Engineer: What surface does this minibinder cover?

Analyst: A largely helical face of the AcrEF/EnvCD operon repressor, a TetR-family regulator from Enterobacterales, where nonpolar side chains mingle with charged ones. All structures and outcomes here are computed, and none is a laboratory measurement.

Engineer: The target sequence is: MWLQQPSLRELIQEHLTAGLEHDPFQQLREKLIVGLQYIAKIPRQQALLKILYHKCEFNDEDAGRGVIREKMGFNPQTLREVLQACQQQGCVANNLDLDVVMIIINGAFSGIVQNWLMNMAGYDLYKQAPALVDNVLRMFMPDENITKLIHQNE

The starting binder is: SKEPLIKPLKSILIIIYILMIELEQIKKSNGGNSEEIEEYMEMLEDPQDFVMEILFELKKEQQ

Modelled complex:
Amino acid sequence: MWLQQPSLRELIQEHLTAGLEHDPFQQLREKLIVGLQYIAKIPRQQALLKILYHKCEFNDEDAGRGVIREKMGFNPQTLREVLQACQQQGCVANNLDLDVVMIIINGAFSGIVQNWLMNMAGYDLYKQAPALVDNVLRMFMPDENITKLIHQNE
Amino acid sequence: SKEPLIKPLKSILIIIYILMIELEQIKKSNGGNSEEIEEYMEMLEDPQDFVMEILFELKKEQQ
């Protein structure tokens, strides 16, 4: 049974490649929405994240601490590839430093999840996920006002 | 001594968590073979539970 299935790595890579060829911005948007909605629905993942967020103590000079924080919620290699494709299509502004973009995405969604886990009755994370993602991603889009101004001068 | 175990175990949990999210995204995005995806997700549950239980016990000892 196990030996007859595609490897987990191959499955994930095929999905990434297909998304990048068709609509990388939509893939990024859907990846973030589904991630939040999965957390909102699955108690096992909620319990896991509570362990990782609420009881996490970091030692000073711990070389691995930064890696753990950067990996929370997203695979860094995959996220960078999708963001690069979004810049090439013009859906993410070309002048942005993607290291900064990744820090903001990880911080914003880590904060959203941590806040929700502290007060799950106060928030409907499942229903709010699309709006949360769209508002965060708006920070990285090209400026529509500059485009409109340029068009008016032609 | 306890701290050297906590960091590697948290790293394992993060990896499993990312894999579970990736599998969920694939399942929802294209309607692929959801039985195969669910089998992968089920195989990850036992390691996930095992590591969480160890971390829970280690944190009790830290108090």
């Amino acid at each position: 049974m196990w030996l007859q299935q595609p490897s987990l790595r191959e499955l994930i890579q095929e999905h990434l490649t297909a998304g990048l060829e068709h609509d990388p911005f939509q893939q990024l948007r859907e990846k973030l929405i589904v991630g939040l909605q999965y957390i909102a629905k699955i108690p096992r993942q909620q319990a896991l994240l509570k362990i990782l967020y609420h009881k996490c103590e970091f030692n000073d000079e711990d070389a691995g601490r930064g890696v753990i924080r950067e990996k929370m919620g997203f695979n860094p290699q995959t996220l960078r590839e999708v963001l690069q494709a979004c810049q090439q299509q013009g859906c993410v502004a070309n002048n942005l430093d993607l290291d900064v973009v990744m820090i903001i995405i990880n911080g914003a969604f880590s904060g959203i999840v941590q806040n929700w886990l502290m007060n799950m009755a106060g928030y409907d994370l499942y229903k709010q996920a699309p709006a949360l993602v769209d508002n965060v991603l708006r920070m990285f889009m090209p400026d529509e006002n500059i485009t409109k101004l340029i068009h008016q001068n032609e | 001594s306890k701290e050297p175990l906590i960091k590697p175990l948290k790293s394992i949990l993060i990896i499993i968590y990312i894999l579970m999210i990736e599998l969920e995204q694939i399942k929802k995005s294209n309607g692929g073979n959801s039985e195969e995806i669910e089998e992968y997700m089920e195989m990850l549950e036992d390691p996930q539970d095992f590591v969480m239980e160890i971390l829970f016990e280690l944190k009790k000892e830290q108090q």

Each round modifies the best design so far. First comes p.Ile14Phe, where the binder's isoleucine rests on target Ile68. Would switching improve predicted binding?

Analyst: No, it's a lateral change and isn't kept. Phe14 rests on target Leu52 instead, apparently trading one nonpolar contact for another.

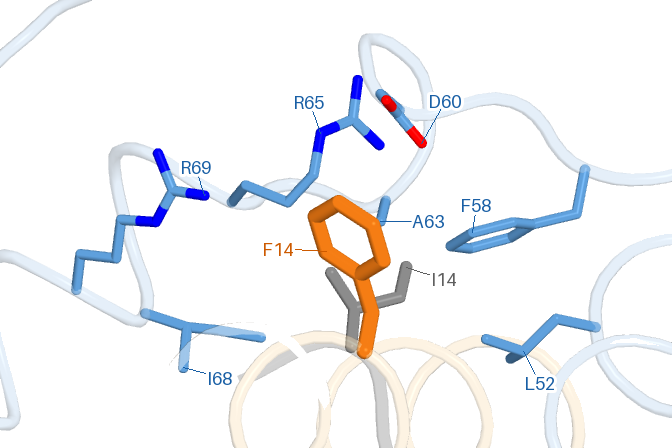
The p.Ile14Phe site near target Leu52 and Ile68, with the old side chain gray, the new one orange and target residues blue. These views use one predicted model apiece and draw its polar contacts as dashes; the text goes by what most predictions agree on, which may be fewer bonds.

Engineer: In p.Lys7Arg + p.Glu22Leu, Lys7 grazes target Ala63 and Gly64, while Glu22 touches Ile12 and forms a salt bridge with Lys31. Would you expect a looser hold?

Analyst: Yes, it loosens in the prediction, so the pair is dropped. The variant has no reliable pose, leaving the cause unclear.

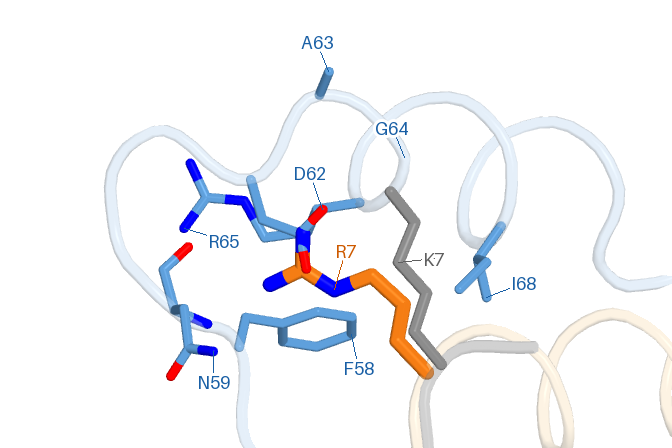
The p.Lys7Arg site, laid onto the earlier pose, near target Asp62, Ala63 and Gly64.

Engineer: Gln25 hydrogen-bonds to target Lys31 and lies against Val34. Does p.Gln25Leu raise, lower or preserve binding?

Analyst: It raises predicted binding and is carried forward. Leu25 nestles among target His15, Glu30, Lys31 and Val34. Charged side chains have hydrocarbon stems, and covering these probably outweighs the lost hydrogen bonding.

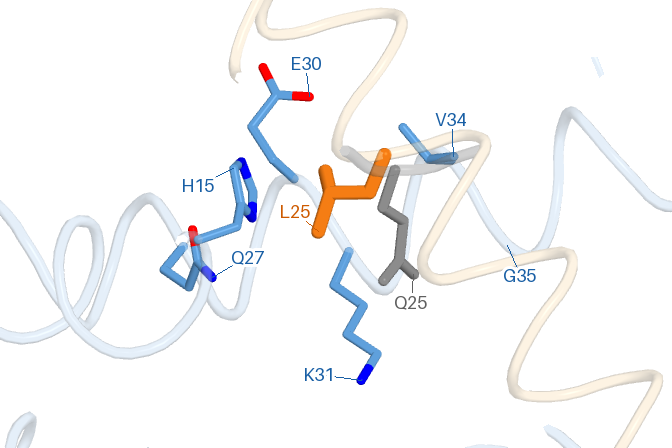
The p.Gln25Leu site with target His15, Glu30, Lys31 and Val34.

Engineer: In p.Ile18Asp + p.Met52Thr, Ile18 now only brushes the target loop from Gly73 to Asn75, and Met52 sits on target Leu48 and Ile51. Should this bind worse?

Analyst: No, it's predicted to bind far better, and both stay. Asp18 forms a salt bridge with target Lys31 and a hydrogen bond to Asn75's backbone. Thr52 keeps methionine's partners and adds target Leu52. The charge pairing plausibly helps, but the pose also shifts, and neither substitution can be credited alone.

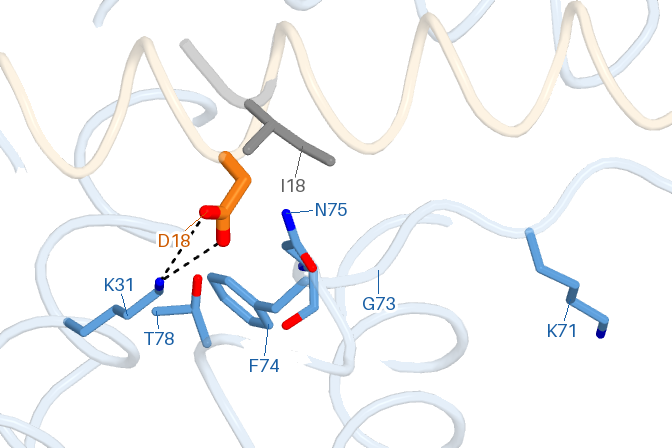
The p.Ile18Asp site with target Lys31, Gly73, Phe74 and Asn75.

Engineer: Next is p.Ile14Phe + p.Tyr17Leu. Ile14 now touches target Phe74. Tyr17 hydrogen-bonds to target Gly35's backbone and contacts Ile39, Met72, Phe74 and Phe109. Would adopting these help?

Analyst: Yes, it's a predicted improvement, and both are kept. The binder shifts again, setting Phe14 against target Leu52, Tyr53, Lys71 and Met72, and Leu17 against Tyr38, Gln45 and Leu49. Phenylalanine made no difference earlier, so any benefit from it may depend on the smaller neighbor or the altered pose.

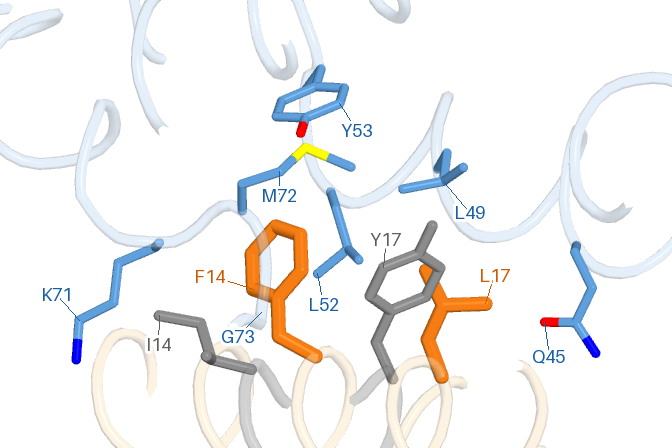
The p.Ile14Phe + p.Tyr17Leu sites with target Gln45, Leu49, Leu52, Tyr53 and Met72.

Engineer: Take p.Leu25Glu + p.Lys59Arg. Leu25 lies among target His15, Glu30, Lys31 and Val34, and Lys59 hydrogen-bonds to target Ile51's backbone. Does the grip slacken?

Analyst: Yes, predicted binding falls sharply, and we discard the pair. No trustworthy pose emerges. Placing a negative charge beside target Glu30 could be costly, though the arginine may contribute.

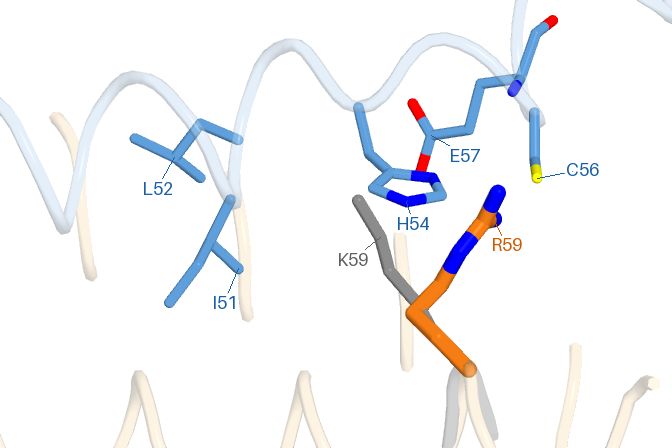
The p.Lys59Arg site, laid onto the earlier pose, near target Ile51 and His54.

Engineer: With p.Phe14Val + p.Ile26Ala, we replace the ring beside target Leu52 and Tyr53, and the isoleucine on Leu11, Ile12 and His15. Which way does binding go?

Analyst: Far down in the prediction, so neither stays. Val14 reaches only target Lys71, and Ala26 makes no consistent contact. Both smaller side chains probably leave nonpolar surface uncovered.

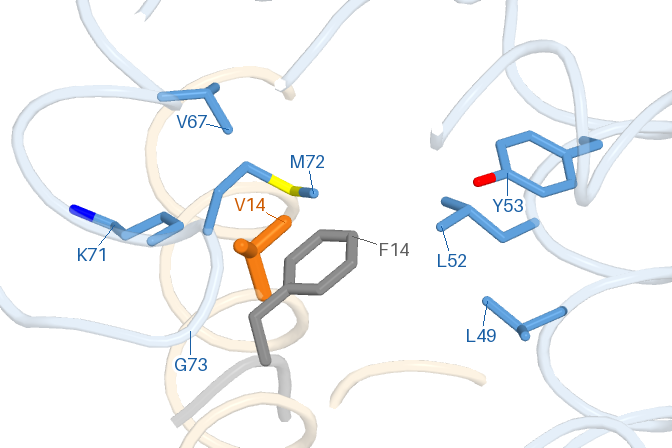
The p.Phe14Val site with target Leu52, Tyr53, Lys71 and Met72.

Engineer: What about p.Ile26Met + p.Lys59Met? Ile26 covers target Leu11, Ile12 and His15, and Lys59 bonds to Ile51's backbone. Should it bind worse?

Analyst: No, it's expected to bind better and becomes the best design so far. Met26 covers the same patch, and Met59 leans on target His54, although binder Ser29 loses its hydrogen bond to His15. Flexible methionines may fit more snugly, but their contributions aren't separable.

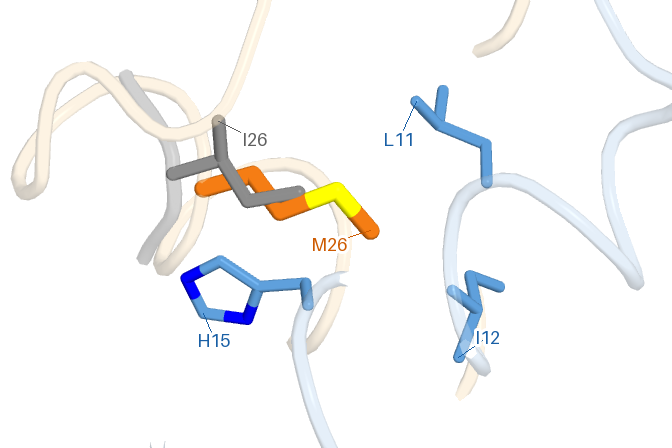
The p.Ile26Met site with target Leu11, Ile12 and His15.

Engineer: In p.Phe14Lys + p.Tyr40Leu, Phe14 contacts target Leu52, Tyr53 and the stretch from Arg69 to Gly73. Tyr40 hydrogen-bonds to target Pro6's backbone and covers Leu8 and Leu11. Would this be a step up?

Analyst: No, it's a large predicted setback and is rejected. Lys14 meets only target Arg65, and Leu40 hardly reaches Leu8 and Leu11. Losing aromatic coverage at either site could explain it.

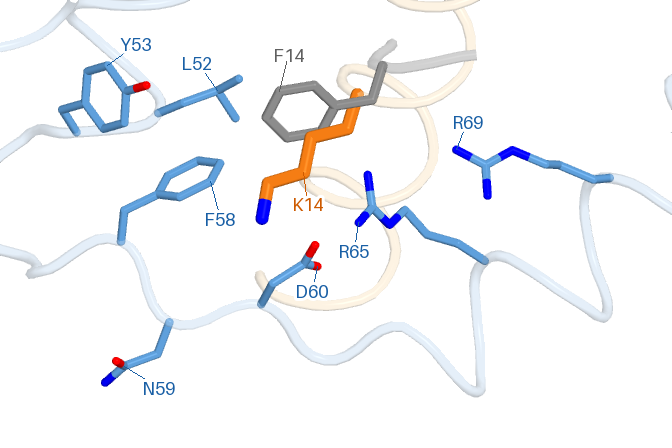
The p.Phe14Lys site with target Leu52, Tyr53, Arg65 and Arg69.

Engineer: For p.Ile15Phe + p.Glu45Ile, Ile15 skims target Arg69 and Glu45 rests against Arg44. Do you expect a weaker hold?

Analyst: No, the predicted hold is about unchanged, and we keep neither. Phe15 finds no lasting partner, while Ile45 still touches target Arg44, suggesting that this contact doesn't need an acid.

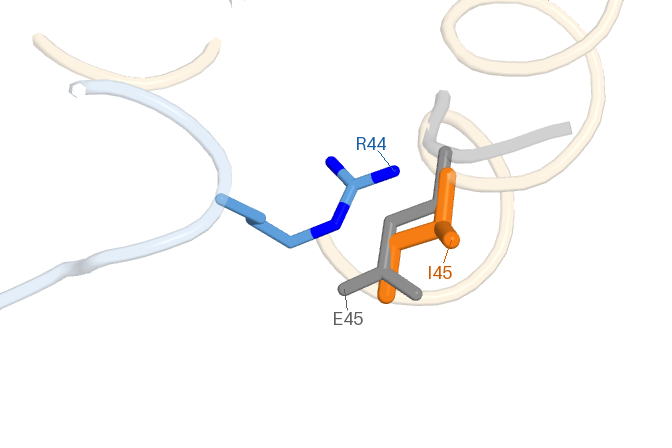
The p.Glu45Ile site beside target Arg44.

Engineer: Now p.Glu22Tyr + p.Leu23Tyr. Glu22 touches target Ile12 and pairs with Lys31, and Leu23 touches Leu8. Is binding raised, lowered or preserved?

Analyst: It's predicted to be lowered, so both are dropped. The tyrosines keep the same neighbors, but the salt bridge disappears. That loss or the added bulk might matter, and the contacts don't settle which.

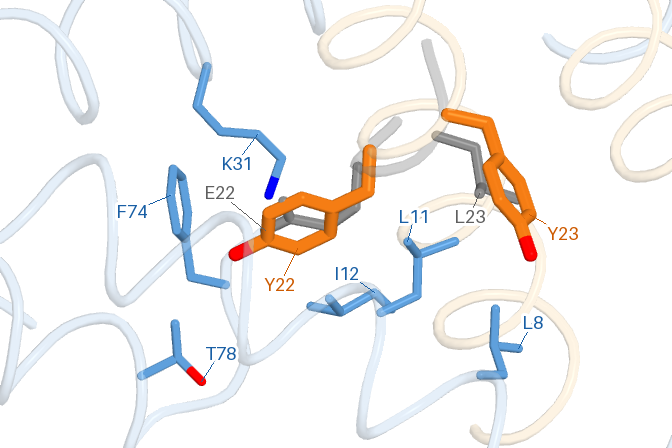
The p.Glu22Tyr + p.Leu23Tyr sites with target Leu8, Ile12 and Lys31.

Engineer: Leu17 lies against target Tyr38, Gln45 and Leu49. Should p.Leu17Thr bind worse than the best design so far?

Analyst: Yes, far worse by prediction, so leucine stays. Thr17 retains only target Tyr38, the pose moves, and binder Lys10, Leu13 and Phe14 lose contacts with target Leu52. Threonine is probably too short and polar to seat this helix.

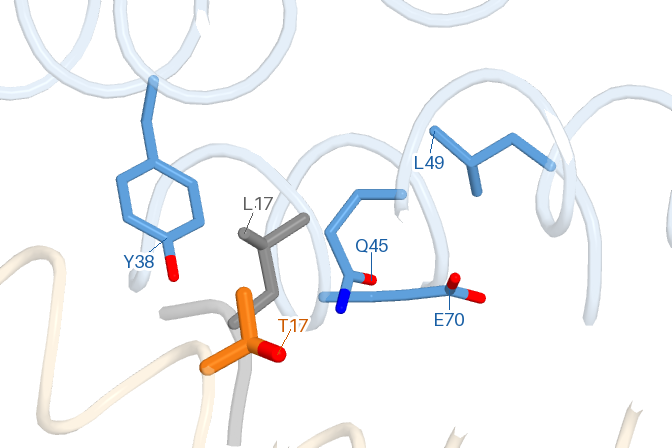
The p.Leu17Thr site with target Tyr38, Gln45 and Leu49.

Engineer: In p.Leu44Lys + p.Gln48Arg, Leu44 just brushes target Leu8, while Gln48 hydrogen-bonds to Arg44 and Gln45 and touches Leu48. Would switching improve things?

Analyst: No, it's a major predicted setback and is set aside. Without a dependable pose, I can only suggest repulsion from target Arg44, or a lysine disturbing the binder's own fold.

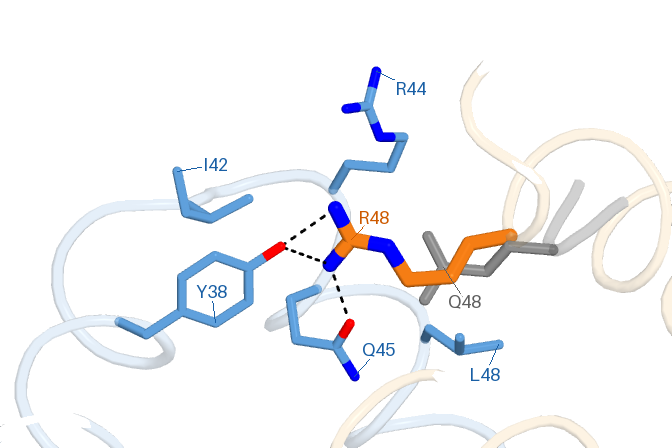
The p.Gln48Arg site with target Arg44, Gln45 and Leu48.

Engineer: Consider p.Leu17Ala + p.Lys28Leu. Leu17 contacts target Tyr38, Gln45 and Leu49, while Lys28 touches Val34 and hydrogen-bonds to Gln37. Would the hold loosen?

Analyst: Yes, greatly in the prediction, so neither is retained. Ala17 scarcely reaches target Gln45, and Leu28 keeps Val34 without the hydrogen bond. As with threonine, position 17 looks underfilled, though both substitutions may cost something.

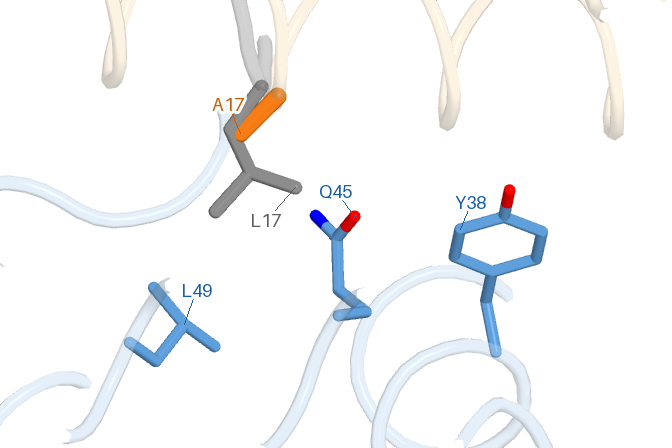
The p.Leu17Ala site with target Tyr38, Gln45 and Leu49.

Engineer: With p.Lys10Phe + p.Leu13His, Lys10 touches target Leu52 and hydrogen-bonds to its backbone, and Leu13 covers Leu48 and Leu52. What happens to binding?

Analyst: It drops steeply in the prediction, and the pair is rejected. Phe10 contacts both target leucines, while His13 touches Leu48 and hydrogen-bonds to Gln45. The pose shifts, taking binder Phe14 off target Tyr53. The missing backbone bond or a polar ring on this greasy patch may be responsible.

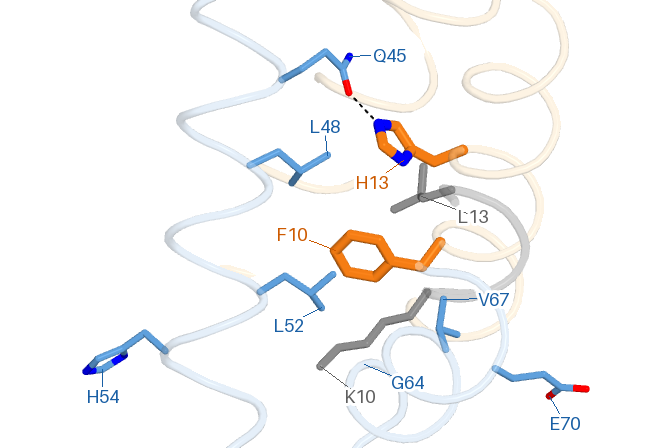
The p.Lys10Phe + p.Leu13His sites with target Gln45, Leu48 and Leu52.

Engineer: In p.Lys7His + p.Glu22Ile, Lys7 grazes target Asp62, and Glu22 touches Ile12 and pairs with Lys31. Should this bind worse?

Analyst: No, it's predicted to bind about the same, and isn't adopted. His7 skims target Glu70, and Ile22 rests on Ile12 and Lys31. The salt bridge therefore looks dispensable, and probably doesn't by itself explain the earlier setbacks involving position 22.

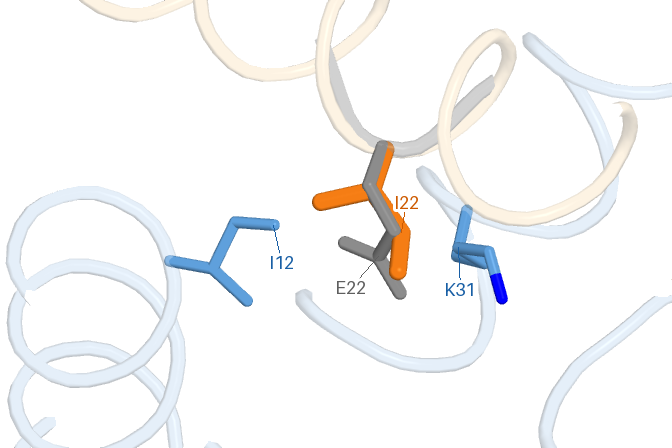
The p.Glu22Ile site with target Ile12 and Lys31.

Engineer: Which design comes out best overall?

Analyst: The one carrying p.Ile14Phe + p.Tyr17Leu + p.Ile18Asp + p.Gln25Leu + p.Ile26Met + p.Met52Thr + p.Lys59Met. Its interface is confidently modelled, and it's predicted to bind far better than the start.

Its sequence is: SKEPLIKPLKSILFIILDLMIELELMKKSNGGNSEEIEEYMEMLEDPQDFVTEILFELMKEQQ

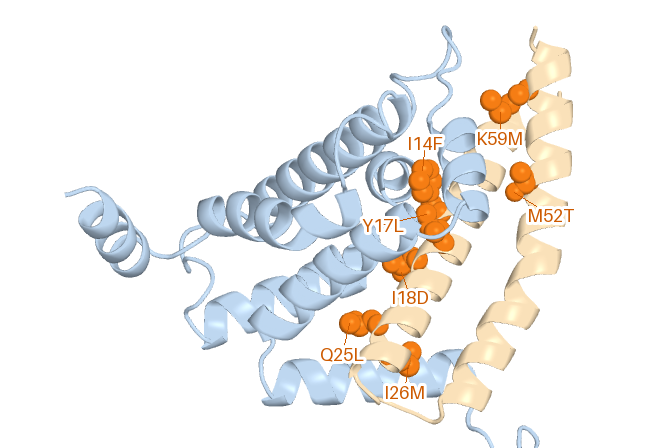
The final complex, with the target pale blue, the binder pale orange and side chains that differ from the start as orange spheres.

Engineer: So what does this target want from a binder?

Analyst: The predictions favor a nonpolar stripe along the first helix. Binder Leu13, Phe14 and Leu17 cover the target around Tyr38, Leu48, Leu49, Leu52 and Tyr53, while Leu25 and Met26 cover Val34, Leu11, Ile12 and His15. The two leucines at 17 and 25 have the clearest support, because those positions were also changed alone.

Around that stripe, the favored design pairs Asp18 with target Lys31, and uses Lys10, Tyr40 and Gln48 for hydrogen bonds. Thr52 and Met59 add packing from the second helix, though each arrived with another substitution. Binder positions 15 and 45 look tolerant, and 22 appears to accept isoleucine.

The predictions argue against short side chains at 17 and, less certainly, against shrinking 14 or 26, putting charged or polar groups at 13, 14 or 25, and adding positive charge near target Arg44.